Our target is a copper-zinc superoxide dismutase from Clostridia, or possibly one domain of it. Enzymes of this family convert superoxide into oxygen and hydrogen peroxide.

Here is the target's sequence: MDNSCKKYDIQKVFSNYNPSKPDAYAKIQGGPLGPCIKGMVYLYQLDEGVYVKAYITGIPNKNNQTSSFHGFHIHEVGDCSVGNEKEPFMAAKSHYNPTKVEHPMHAGDLPPILSADGVGLLSTFSNRFTVDEIIGKSFIIHEGYDDFTSQPAGNAGARLACGLIVSNYM

And here is our starting design, a minibinder of 73 residues: MEVILRVNVPEEDAREIKDLFREFDVSLEVLGDNESLIRVRFDERREGVRVRKIYERVARDYGIAEQIWRPLN

In silico complex, binder last:
């Protein structure tokens, strides 16, 4: 019936958050499987790694639950073309994994985003990449996420949203 | 792994949230009337699923919480 997305009072939700200017950012937008998703990811280059801050709204409720975790990854290619509406964002290719490390996380694997009634606020630190290294790649938010013990390994399901990573250098 | 949950709830609710993590290395820092940090340390491989299920419960029962993830090594 009503196809409009839930509106969020962004000022109230983020009123106590005042981030410094990022070195890079990505504007997250939902595809056909997550059409209400919108948000920003900010990237801060530090001496010891990269600080990633994600502010996402419009994440769909999963299994009639008002909270759920969603996979959050850097993908090799900064191409957020929808393509096939039933399997969107395949142009972004695979997770960014330049070193092919065996340990549980690829360079582009980040902690999943917890949605609380459609809103996800995540900050994370990674020493697996630099900001410069990932400019021109993409972030993707997934329908679900895999844990270390689940079958099959490593698949977070459909791609709900995508955002190109762009520099914010002066 | 360390996760810091920044919650916008009264101190009483923040203490209830901390108690949900009582099996883990958890601490609570009250920042103000409706702002607290809950720090949980855990082994991602052994305990990550359990910690995340508690966070889902926190989100459901207490609302939005900023997650700050810090790998320990």

The site on the target combines strand residues, including K53, L114 and the stretch from L121 to F125, with loops carrying F69, P104, P111, P112, Y145 and F148. The binder meets it mainly with helix 2 and strand 4, the latter pairing with the target's backbone around S123.

Every structure and outcome we'll see is computed, and none has been checked by experiment. We compare each variant with the baseline, meaning the best design so far.

## Variant 1: E56L+I68H

For the E56L+I68H variant, the predicted binding affinity declines. In the starting design, E56 on helix 2 rests against the target's S68 and F69, while I68 on strand 4 lies against the target's S123. The variant has no reliable modelled pose, so we can't describe its new contacts or say which mutation is responsible. We keep the starting design.

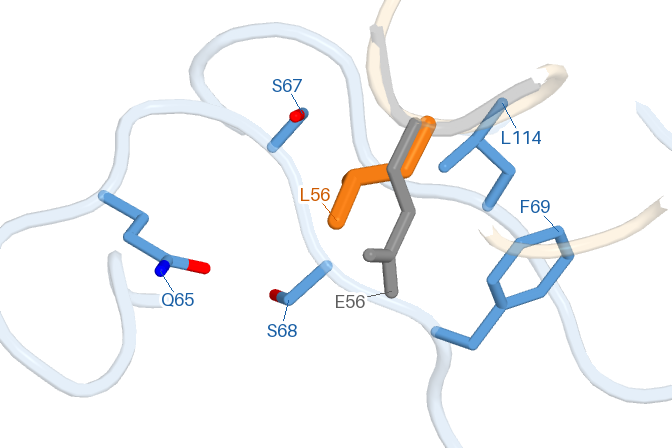
E56L, with the variant laid onto the earlier pose near the target's S67, S68 and F69; in the close-ups, old side chains are gray, new ones orange and target residues blue. Each close-up shows one of several predicted models, with close polar atoms joined by dashes; a bond that most other predictions lack is treated as absent in the text.

## Variant 2: R52L

As a variant of the baseline, R52L is predicted to be a stronger binder of the target. The arginine, on helix 2, lies against the target's F69, P112 and Y145. Leucine keeps those neighbours and adds the target's F148. Nearby, the binder's R45 reaches the target's P104, and the binder's V49 and K53 meet the target's Y145.

Notice that position 52 is surrounded by rings. A compact hydrophobic side chain probably suits them better than a long, charged one that is costly to pull out of water. R52L becomes the baseline.

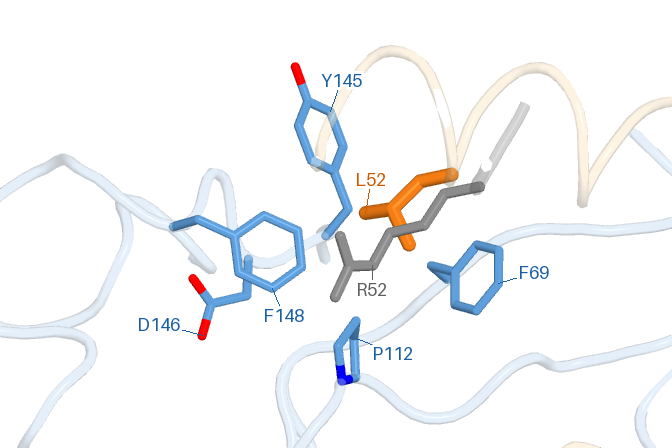
R52L with the target's F69, P112, Y145, D146 and F148.

## Variant 3: I4T+E44L+Q67L

Here's what I4T+E44L+Q67L does to this binder: it raises the predicted affinity. Position 4, on strand 1, has no lasting contact with the target as either residue. On helix 2, E44 touches the target's F148, and leucine extends that contact to P104.

On strand 4, Q67 hydrogen-bonds to the target's backbone at P112 and L114. Leucine gives up those bonds, along with backbone pairing to the target's L121, but stays paired with S123 and sits against F69 and L114. The binder's W69 also picks up backbone pairing with the target's F125.

Both new leucines face nonpolar groups, which plausibly explains the gain, though we can't divide the credit. We carry all three mutations forward.

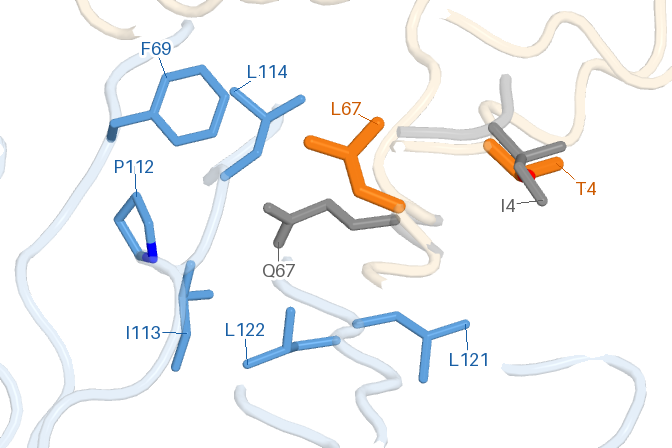
Q67L and I4T, with target residues including F69, P112, L114 and L122.

## Variant 4: L44P

For the L44P variant, predicted affinity relative to the baseline falls. Leucine spans the target's P104 and F148, whereas proline retains only F148. Proline has less reach and lacks a backbone amide hydrogen, so it may also disturb helix 2. A new contact between the binder's I64 and the target's A116 doesn't make up the difference, and L44 stays.

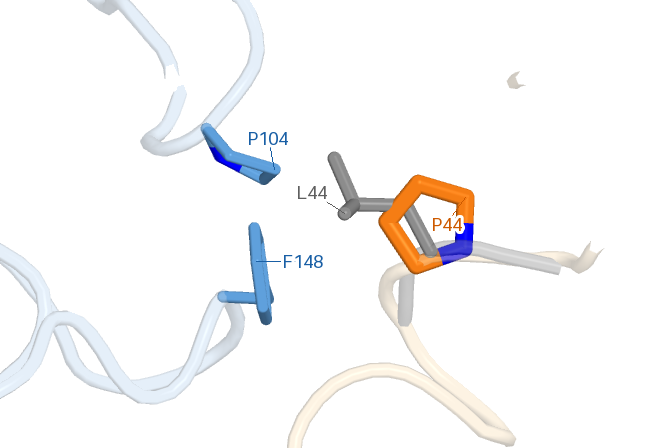
L44P with the target's P104 and F148.

## Variant 5: A65K

A65K seems to help binding, as predicted. On strand 4, alanine only grazes the target's L121. Lysine comes near the target's V13, L114, A116, V119 and L121, but these are all glancing encounters. Its long aliphatic stem might offer a little cover to that surface, although the contacts don't really explain the gain. A65K joins the baseline.

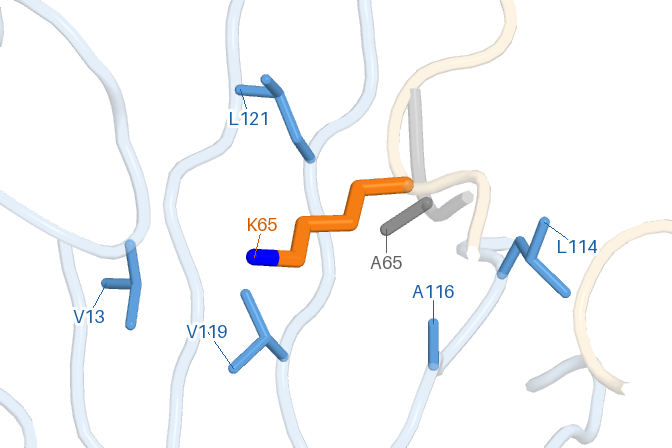
A65K with the target's V13, L114, A116, V119 and L121.

## Variant 6: E66M

So here's the deal with the E66M variant: it is predicted to bind the target far worse. E66, on strand 4, forms a salt bridge with the target's K53, hydrogen-bonds to S123 and lies against L121. Methionine loses the polar interactions and merely brushes L121.

Contacts shift on helix 2 as well: despite some gains, the binder's L52 leaves the target's Y145, and E56 loses hydrogen bonds to the target's S67 and F69. A nonpolar side chain may be a poor neighbour for the lysine and serine around position 66. We keep E66.

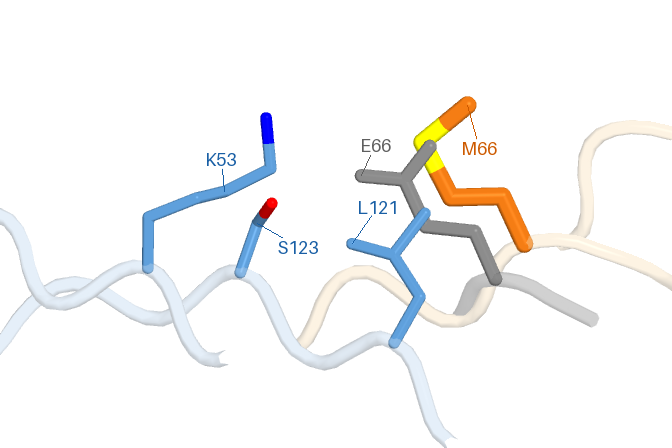
E66M with the target's K53, L121 and S123.

## Variant 7: E23D+Y55L

For the E23D+Y55L variant, the modelled binding affinity improves. Position 23 sits in a loop and has no persistent target contact before or after. Position 55, on helix 2, touches the target's F69 as either tyrosine or leucine.

Elsewhere, the binder's I64 gains the target's L121, and R70 gains F125. The binder's E66 lets go of L121 and S123, and W69 of L122. Perhaps the smaller leucine lets the binder settle differently, but this variant doesn't isolate it. Both mutations go forward.

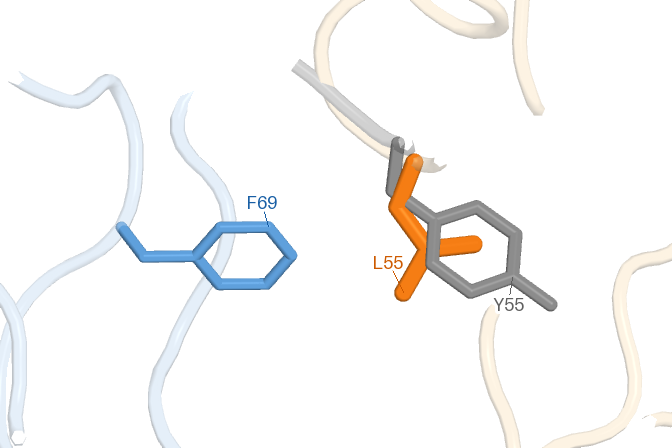
Y55L with the target's F69.

## Variant 8: E56G+L67N

Compared with the baseline, E56G+L67N is expected to be a weaker binder. E56 lies along the target's S67, S68 and F69, while glycine offers just a backbone hydrogen bond to S67. L67 contacts the target's F69 and L114 and pairs with the S123 backbone, while asparagine only skims L114 and S123.

So both positions lose hold of the target's F69, and glycine may loosen the helix too. Either mutation could account for the decline, and we keep neither.

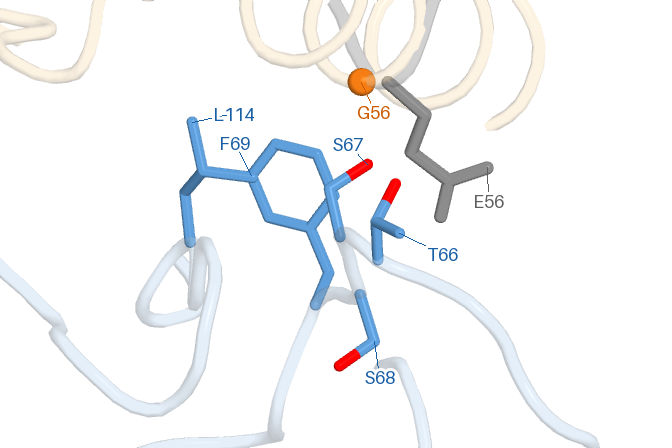
E56G with the target's T66, S67, S68, F69 and L114.

## Variant 9: D13E

Here's what D13E does: it leaves the predicted affinity about the same. On helix 1, neither acid makes sustained contact with the target. The charge is preserved, and the extra methylene apparently matters little. The baseline stands.

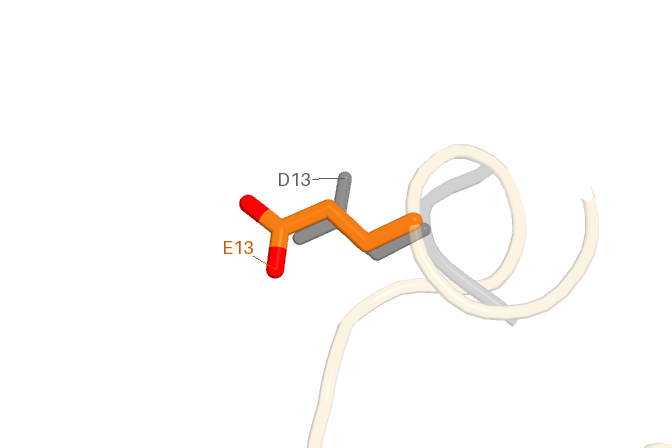
D13E, with no target residue close enough to be drawn.

## Variant 10: V30P

For the V30P variant, computed affinity relative to the baseline stays roughly level. Position 30 lies on strand 2, clear of the target as either residue. Proline often disrupts strands, so this result shouldn't reassure us about folding stability. We stay with valine.

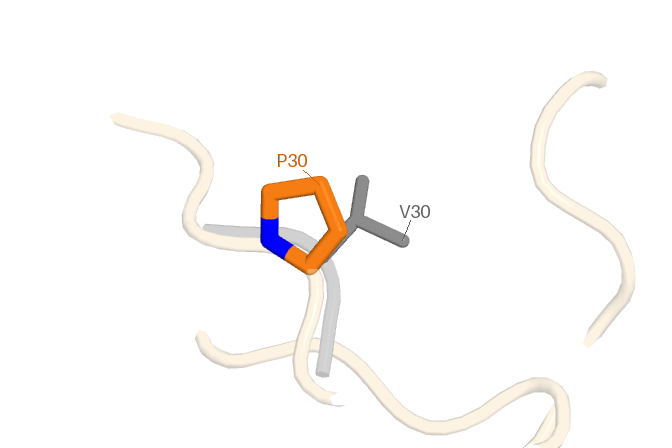
V30P, which has no target residue near enough to show.

## Variant 11: L44E+L55Y

L44E+L55Y seems to hurt predicted binding, and by a large margin. Both mutations restore starting residues on helix 2. Glutamate at 44 keeps the target's F148 but loses P104, just as proline did. Tyrosine at 55 still touches the target's F69, and the binder's I64 moves from the target's L121 to L114.

This supports the two leucines as a pair, without telling us how much each contributes. Both remain in the baseline.

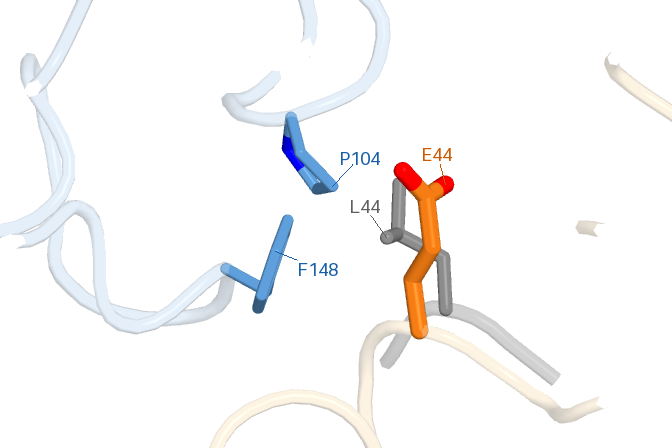
L44E with the target's P104 and F148.

## Variant 12: N8R

The story with the N8R variant is that it's predicted to bind about as well as the baseline. Neither side chain at this loop position engages the target steadily. A hydrogen bond appears between the binder's E66 and the target's N16, with no evident benefit. We keep N8.

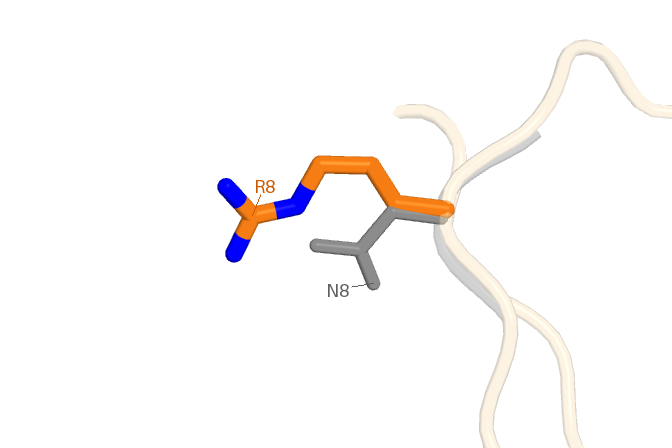
N8R, too far from the target for any of its residues to be drawn.

## Variant 13: E35L

For the E35L variant, the predicted binding affinity holds about steady. Position 35, on strand 3, has no regular partner on the target either way. Added hydrophobicity presumably needs a surface to meet, and here it finds none. E35 stays.

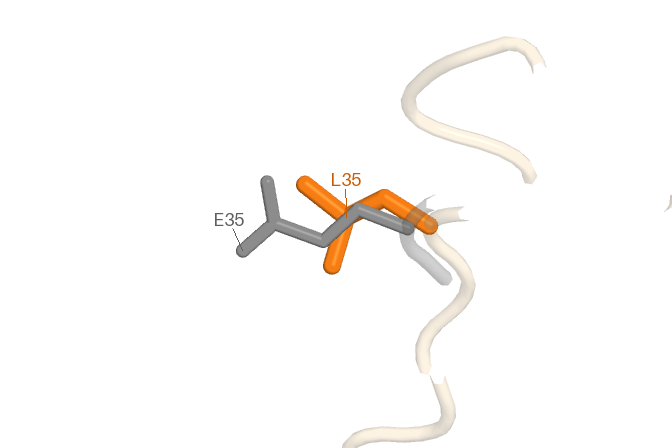
E35L, with no target residue in drawing range.

## Variant 14: E66Q

As a variant of the baseline, E66Q is predicted to be about equally effective. Glutamate forms the salt bridge with the target's K53, while glutamine has only faint contact with the target's Y51, K53 and S123.

This refines our reading of E66M, which was made on an earlier baseline. The salt bridge appears dispensable here, so losing the charge probably isn't the whole reason methionine fared so poorly. Polarity may be what matters. The baseline keeps E66.

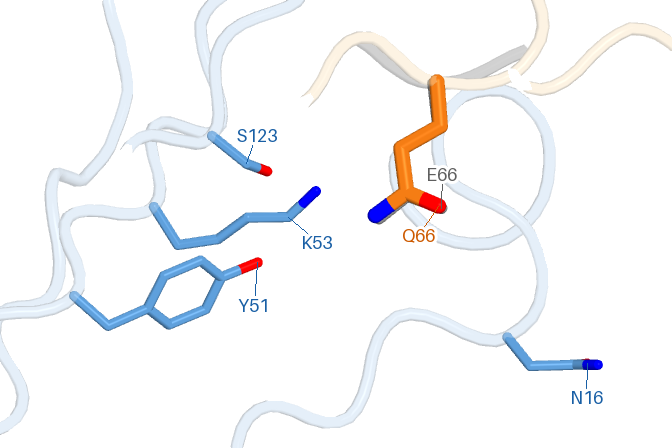
E66Q with the target's N16, Y51, K53 and S123.

## Variant 15: R45L

And here's what R45L does: it keeps the modelled affinity essentially unchanged. On helix 2, arginine and leucine both rest on the target's P104. Arginine's aliphatic stem may already supply what leucine can offer. We retain R45.

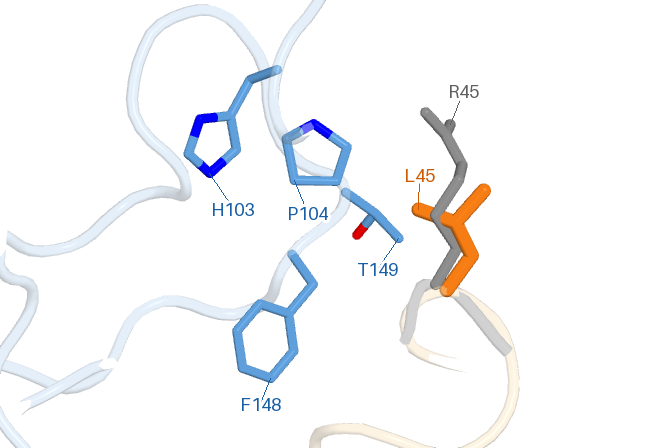
R45L with the target's H103, P104, F148 and T149.

## What this target wants

Our best design is variant 7, which carries I4T+E23D+E44L+R52L+Y55L+A65K+Q67L. It is predicted to bind far better than the start, with a confidently modelled interface.

Here is its sequence: MEVTLRVNVPEEDAREIKDLFRDFDVSLEVLGDNESLIRVRFDLRREGVRVLKILERVARDYGIKELIWRPLN

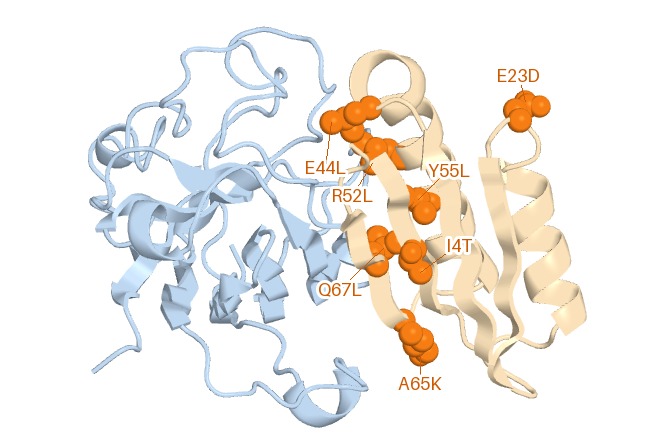
The final complex, with the target in pale blue, the binder in pale orange and the side chains that differ from the start as orange spheres.

The predictions favor leucines where the binder faces the target's rings and aliphatic groups. The clearest case is L52, among the target's F69, P112, Y145 and F148. L44 spans the target's P104 and F148, while L55 and L67 converge on F69, though each of these three arrived alongside other mutations.

They also favor designs that keep strand 4 paired with the target's S123 and F125 through the backbones of L67 and W69. The tryptophan, never varied, also contacts the target's F69, P111 and T124. Position 66 appears to want a polar side chain, either glutamate or glutamine, and lysine is preferred to alanine at 65 for reasons that remain unclear.

The predictions argue against proline at 44, methionine at 66, and restoring E44 and Y55 together. Both variants replacing E56, paired with I68H or L67N, also fare worse, so those positions deserve caution. Position 45 accepts arginine or leucine, and the single mutations away from the interface make little predicted difference.